# Designing a minibinder for a HigA family antidote protein

Our target is a HigA family addiction module antidote protein from Hyphomicrobiales.

Target sequence: MRHKIPPTHPGEVLKEDFLGPMDMSANKLASHIGVPTNRITAIIRGERGVTAETALLFARAFGMSSDFWMGLQNSYDIETARDESEARISAVRKLPALNKKKAA

Starting minibinder: MKKKLSEKEKEKLFKLYKQAVFFLSKKVKGGEILFNRKKKKFREEGKKSGVAEKVEEAIKEMEEEKKKGKLSTEVDEEEFFKFLE

A model of the two together, with the target as the first chain:
Amino acid sequence: MRHKIPPTHPGEVLKEDFLGPMDMSANKLASHIGVPTNRITAIIRGERGVTAETALLFARAFGMSSDFWMGLQNSYDIETARDESEARISAVRKLPALNKKKAA
Amino acid sequence: MKKKLSEKEKEKLFKLYKQAVFFLSKKVKGGEILFNRKKKKFREEGKKSGVAEKVEEAIKEMEEEKKKGKLSTEVDEEEFFKFLE
């Protein structure tokens, strides 16, 4: 039976693609960027999203842009909403003023 | 004959496959970088697990499907392991 691949939370990226390869703890990252450790662990667990402030702090710490981190959060939020509200979203039609007929 | 994968090997391979498909399928800033990192990890795990050739085939297929605009974000776990074994 085929199943939809769940969207990847930015916290999973933080853990697996940044902290893990660097052998860095959540506590050490939190201390480095001046935030409570539980903010980092909540992001890693997928319980907290990456806000704009956090994206800017991560950009400074890791050298990736804040747009990178906000893009991950944006993708996660859109795909989560799509998965949760597919029928409602699919029912919305394009506004008539935006429809154009070719060669009618 | 066929390589039989342990449950731990199956979990690692399937997770890496799913993550690779996700990042390949999305137009997220930095998504190509993350896809390349997951692809590398997937290859490494394939070598460790004795299914390197099948992993390369899976990577080739997902990249080809992406080029065609046909990459699916749905997976069947049983089909995936039948392919690998």
């Amino acid at each position: 039976m085929r199943h939809k691949i769940p969207p990847t939370h930015p916290g999973e990226v933080l853990k697996e693609d940044f902290l893990g390869p660097m052998d860095m703890s959540a506590n050490k990252l939190a201390s480095h960027i001046g935030v409570p450790t539980n903010r980092i662990t909540a992001i890693i667990r997928g319980e907290r999203g990456v806000t704009a402030e956090t994206a800017l702090l991560f950009a400074r710490a890791f050298g990736m842009s804040s747009d990178f981190w906000m893009g991950l959060q944006n993708s996660y939020d859109i795909e989560t909403a799509r998965d949760e509200s597919e029928a409602r979203i699919s029912a919305v039609r394009k506004l008539p003023a935006l429809n154009k007929k070719k060669a009618a | 004959m066929k390589k039989k994968l342990s449950e731990k090997e199956k979990e690692k391979l399937f997770k890496l496959y799913k993550q690779a498909v996700f990042f390949l399928s999305k137009k997220v800033k930095g998504g190509e970088i993350l896809f390349n990192r997951k692809k590398k990890k997937f290859r490494e795990e394939g070598k460790k697990s004795g299914v390197a050739e099948k992993v390369e085939e899976a990577i080739k297929e997902m990249e080809e499907e992406k080029k065609k605009g046909k990459l699916s974000t749905e997976v069947d776990e049983e089909e995936f392991f039948k392919f690998l074994e």

Every structure and outcome here comes from computational prediction, with no experiment to confirm it.

## Trial 1: V28I

We begin with binder V28, a loop residue resting against target L72 and S75. Provided V28I is present, the binder's hold on the target is predicted to tighten, so this becomes the running best.

Isoleucine keeps those contacts and also reaches target G71, while binder K29 gains a salt bridge to target D67. The extra carbon probably fills the space along this target helix a little more completely.

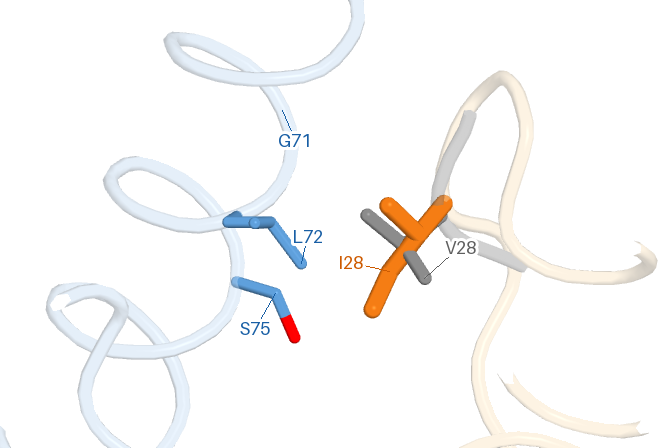
V28I near target G71, L72 and S75, with the old side chain in gray, the new one in orange and target residues in blue. These views use one predicted model apiece and draw its polar contacts as dashes; the text counts only contacts that most of the models share.

## Trial 2: V21I

Now take the same substitution in the binder's first helix, where V21 lies against target I5. With V21I, predicted binding holds about steady versus the running best, and valine stays.

Isoleucine touches the same I5 and finds no new partner, which suggests that valine already covers the available surface.

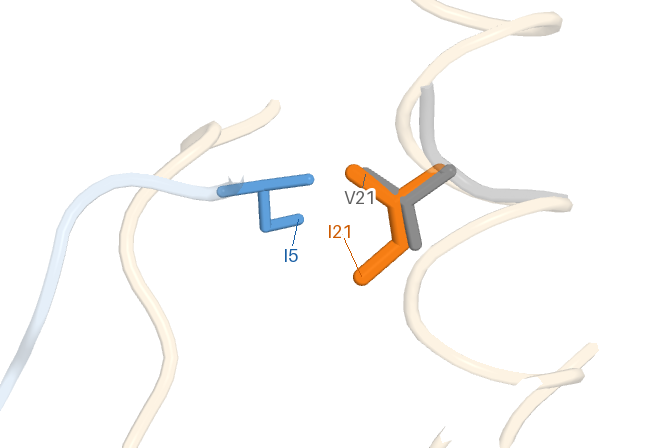
V21I beside target I5.

## Trial 3: E74D

Binder E74 sits in a loop, leaning on target H3 and K4. In the event of E74D, predicted affinity decreases, so we keep glutamate.

Aspartate packs against target R2 instead. Binder D76 loses its hydrogen bond to the backbone of target M1, and binder F22 and F23 lose contact with target P7 and T8, respectively. The charge is unchanged, so side-chain length may help position the target's N-terminal tail.

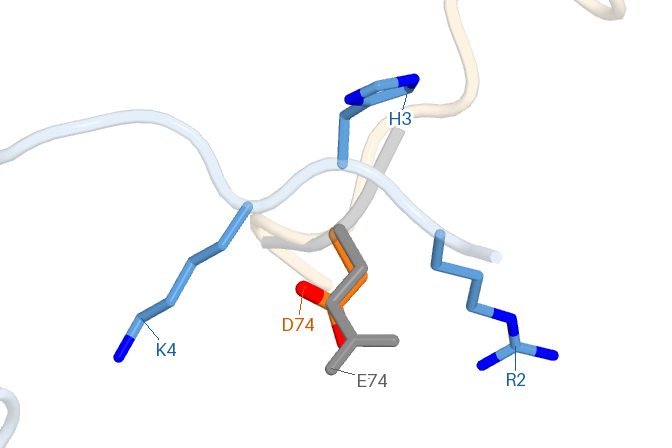
E74D with target R2, H3 and K4.

## Trial 4: K18Q

Back in the first helix, binder K18 is another neighbor of target I5. The affinity forecast for K18Q is a decline from the running best, and lysine remains.

This variant cannot be placed reliably on the target, so we have no new contacts to explain the result. Lysine's long hydrocarbon stem might suit I5 better than glutamine does, but that is conjecture.

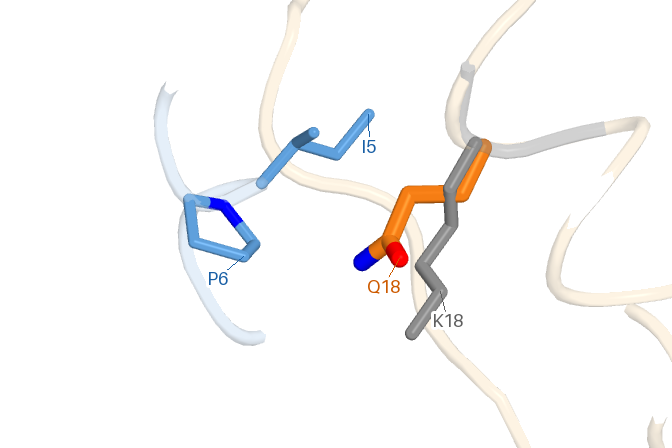
K18Q near target I5 and P6, with the variant laid onto the earlier design's pose.

## Trial 5: F22Y

One helical turn along, binder F22 sets its ring against target P7 and T8. The F22Y variant has higher predicted affinity than the running best, and we carry it forward.

Tyrosine preserves the ring contacts and adds a hydrogen bond to target S75. The likely benefit is that its hydroxyl finds a polar partner without giving up any packing.

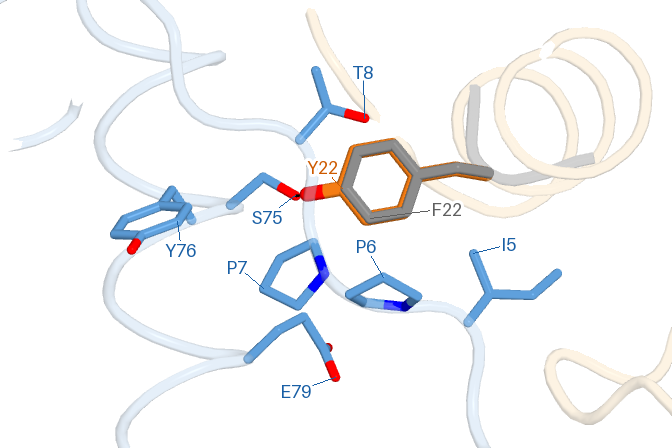
F22Y among target residues including P7, T8 and S75.

## Trial 6: Y22L

Binder Y22 now touches target P7 and T8 and bonds to S75. With Y22L present, the binder's hold is expected to loosen greatly, so tyrosine stays.

Leucine contacts target L72 instead, and the binder shifts. Binder E11 and F14 take over from K18 and V21 against target I5, while binder F23 leaves target T8. A branched hydrophobic side chain apparently cannot stand in for the flat ring that helps seat this helix.

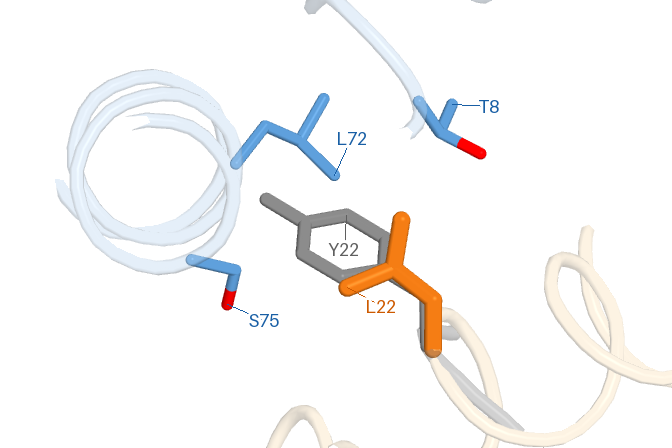
Y22L near target T8, L72 and S75, with the old binder laid onto the new pose.

## Trial 7: R37Q

In the second helix, binder R37 donates a hydrogen bond to the backbone of target D17. With R37Q, modelled binding is about level with the running best, and the substitution is not adopted.

Glutamine only grazes D17. Since both the bond and the positive charge go at little cost, arginine seems to offer little net benefit here.

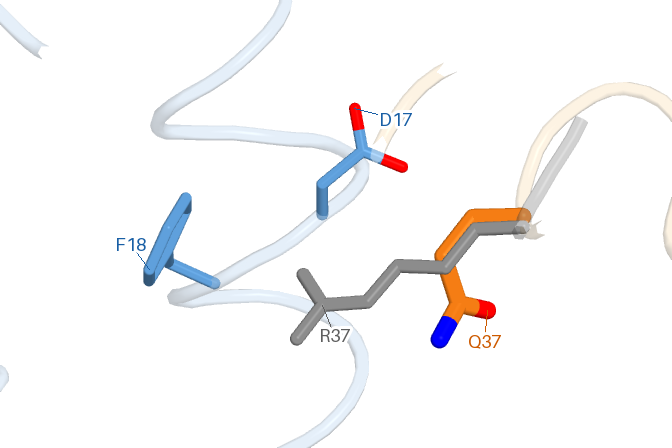
R37Q beside target D17 and F18.

## Trial 8: Y22G

We return to binder Y22, with its ring on target P7 and T8 and its hydroxyl on S75. If Y22G removes that side chain, computed affinity falls steeply. We keep tyrosine.

Glycine makes only a glancing contact with target I5. Binder K15 also loses its salt bridge to target E12, and binder I28 parts from target G71. The missing ring probably leaves a gap, and glycine's flexibility may weaken the helix too.

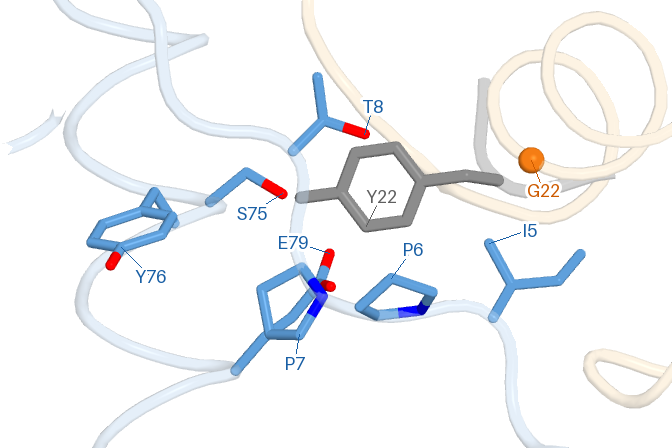
Y22G among target residues including I5, P7, T8 and S75.

## Trial 9: K15E

Binder K15, in the first helix, forms salt bridges with target E12 and E16, and K15E reverses its charge. The affinity forecast shows no real departure from the running best, which stays as it is.

Glutamate finds no lasting partner. Binder I28, K38 and K41 also lose contacts with target S75, D17 and E16, respectively. These losses do not explain an unchanged outcome, though exposed salt bridges often contribute little because water competes for the charges.

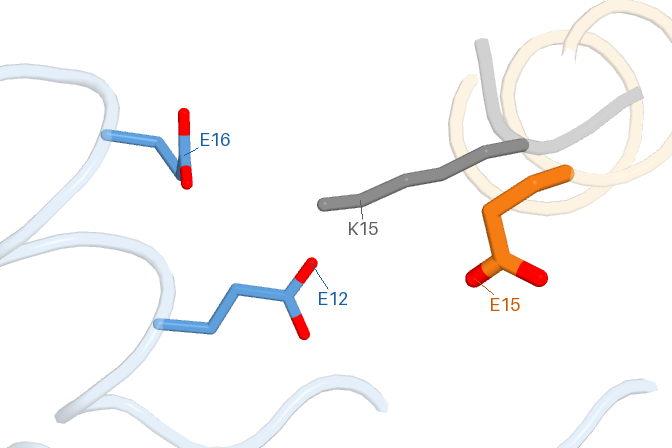
K15E with target E12 and E16.

## Trial 10: K38M

Binder K38 faces the same acidic stretch from the second helix, forming salt bridges with target E16 and D17. For the K38M variant, predicted affinity is far lower than for the running best, so lysine is retained.

No trustworthy bound arrangement emerges. Methionine has roughly lysine's size without its charge, so we can infer that charge matters here. Compare binder K15: similar-looking salt bridges need not be equally important.

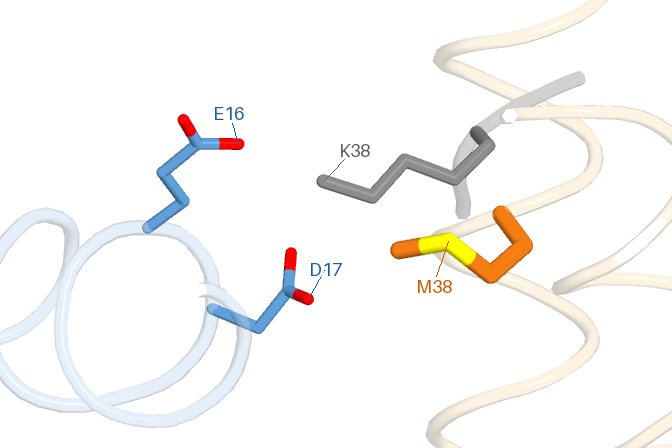
K38M with target E16 and D17.

## Trial 11: F23S

Binder F23 projects from the first helix onto target T8 and V13. With F23S in place, the binder's hold is predicted to loosen, and phenylalanine stays.

Serine makes no consistent contact. Binder Y22 picks up target I5 but loses its bond to S75, and binder K15 and K26 lose contacts as well. The large ring probably both covers hydrophobic surface and keeps its neighbors aligned.

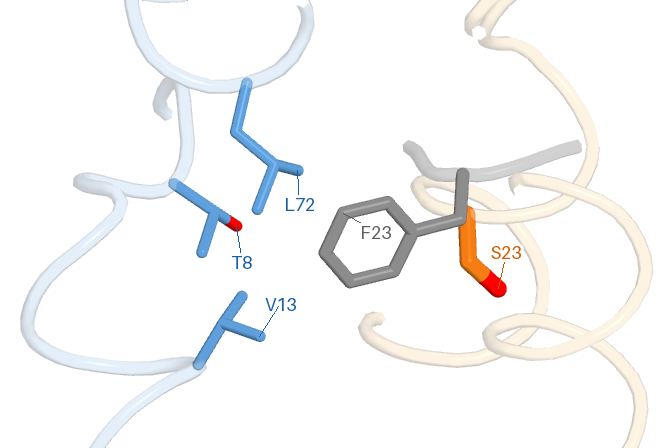
F23S near target T8, V13 and L72.

## Trial 12: R37N

Here again is binder R37, hydrogen-bonded to the backbone of target D17. With R37N, predicted binding improves over the running best, and asparagine joins I28 and Y22 in the design.

Asparagine hydrogen-bonds to target D17, although binder K41 loses its salt bridge to that residue and binder I28 loses contact with target S75. Glutamine carries the same amide and brings no gain, so the shorter reach probably gives a better bonding geometry.

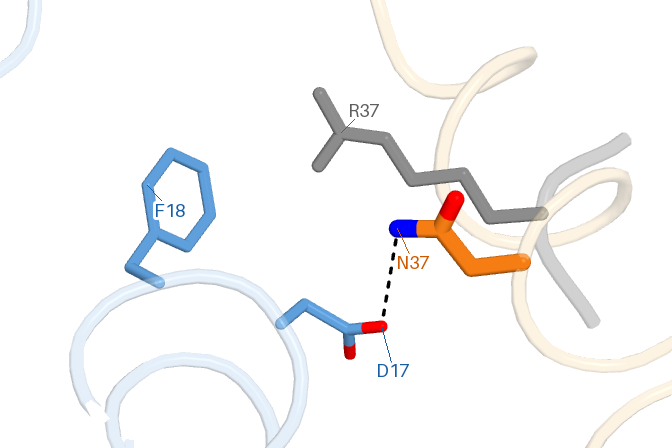
R37N beside target D17 and F18.

## Trial 13: T73D

Binder T73, a loop residue, makes a backbone-to-backbone hydrogen bond with target I5. In the event of T73D, affinity is expected to decrease, so threonine remains.

The backbone bond survives, and aspartate touches target K4, but its negative charge lies close to target E79. Among other rearrangements, binder K26 ends up near the similarly positive target K4. Repulsion between like charges plausibly outweighs the added contact.

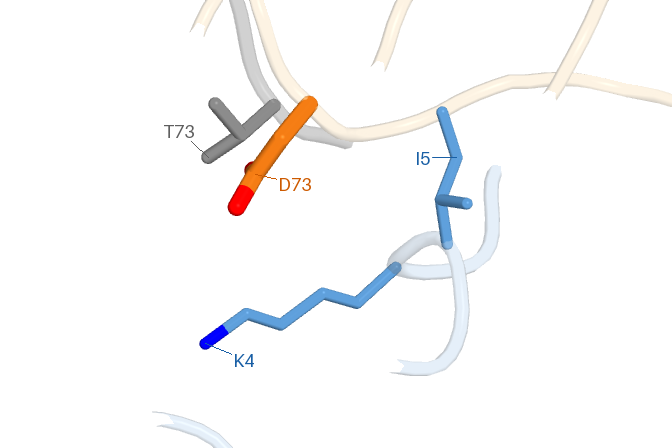
T73D with target K4 and I5.

## Trial 14: K26Q

Binder K26, in the loop after the first helix, lies along target E79 and forms a salt bridge with it. The affinity forecast for K26Q is a large decline from the running best. We keep lysine.

The binder docks differently, with glutamine against target F68. This suggests that the charge pair helps set the orientation of the whole binder.

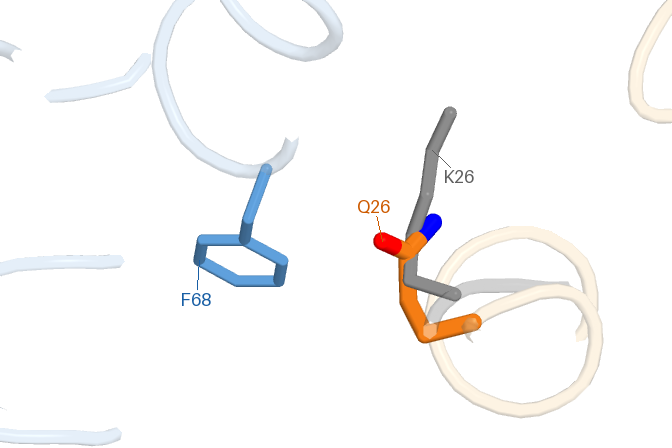
K26Q near target F68, with the old binder laid onto the new pose.

## Trial 15: S6T

Binder S6 sits in a loop near the N-terminus, with no persistent target contact. The S6T variant has predicted affinity similar to the running best, and serine stays.

Threonine does not engage the target either, so its extra methyl group is presumably too remote to matter.

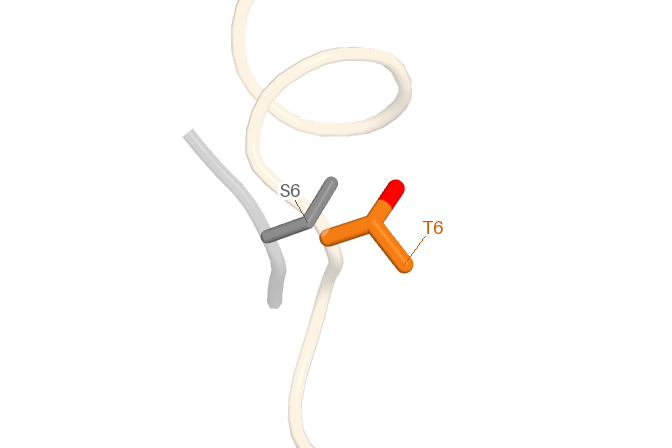
S6T, with no target residue close enough to draw.

## Trial 16: Y22F

Y22F removes the hydroxyl from binder Y22, which rests on target P7 and T8 and bonds to S75. Provided this substitution is present, the modelled hold loosens, so tyrosine is retained.

Phenylalanine keeps the ring contacts, and only the hydrogen bond disappears. This mirrors F22Y, now with binder N37 present, and strengthens the inference that the bond to target S75 is useful in itself.

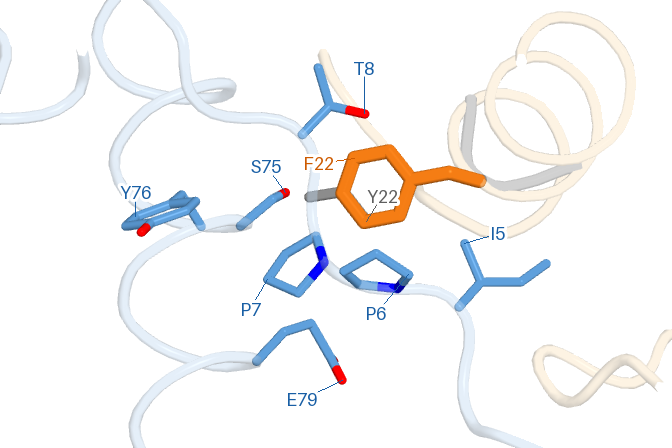
Y22F among target residues including P7, T8 and S75.

## Trial 17: V21I

Binder V21 still lies against target I5, but V21I now arrives in a design carrying Y22 and N37. Predicted binding holds about steady versus the running best, and we keep valine.

Isoleucine again touches only I5, so added bulk seems to offer nothing. Binder K38 loses its salt bridge to target D17 without evident cost, perhaps because its pairing with target E16 remains.

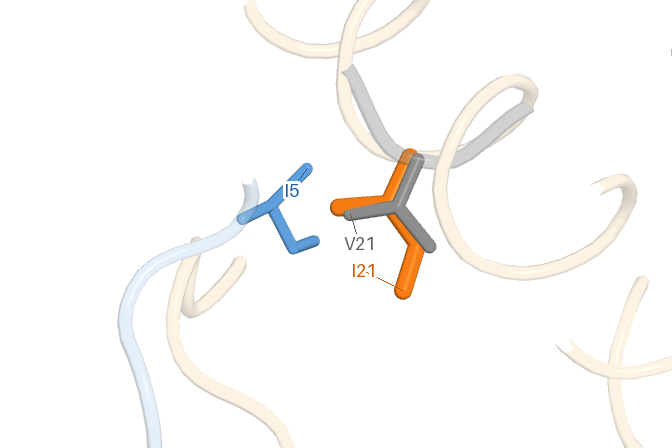
V21I beside target I5.

## The design with F22Y, V28I and R37N

The overall best design is: MKKKLSEKEKEKLFKLYKQAVYFLSKKIKGGEILFNNKKKKFREEGKKSGVAEKVEEAIKEMEEEKKKGKLSTEVDEEEFFKFLE

It is predicted to bind far better than the starting minibinder, and its interface is modelled with confidence.

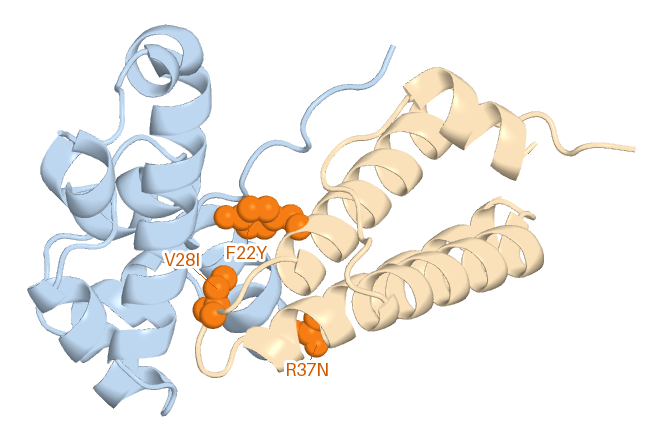
The final complex, with the target in pale blue, the binder in pale orange and the side chains from F22Y, V28I and R37N as orange spheres.

So what does this target want from a binder? The predictions favor an aromatic ring at binder position 22 against target P7 and T8, preferably tyrosine, which also bonds to target S75. They favor phenylalanine over serine at position 23, against target T8 and V13, and isoleucine over valine at position 28, against target G71 and L72.

Around that packing, they favor positive charges at binder positions 26 and 38, the first facing target E79 and the second target E16 and D17. At binder position 37, asparagine's short amide suits target D17 best of the residues tried. Along the target's N-terminal tail, they favor keeping binder K18, T73 and E74, while position 21 accepts either valine or isoleucine. Binder positions 6 and 15 tolerate the substitutions tried.

The predictions argue against removing the rings at binder positions 22 and 23, neutralizing binder K18, K26 or K38, shortening binder E74, or putting a negative charge at binder position 73, close to target E79.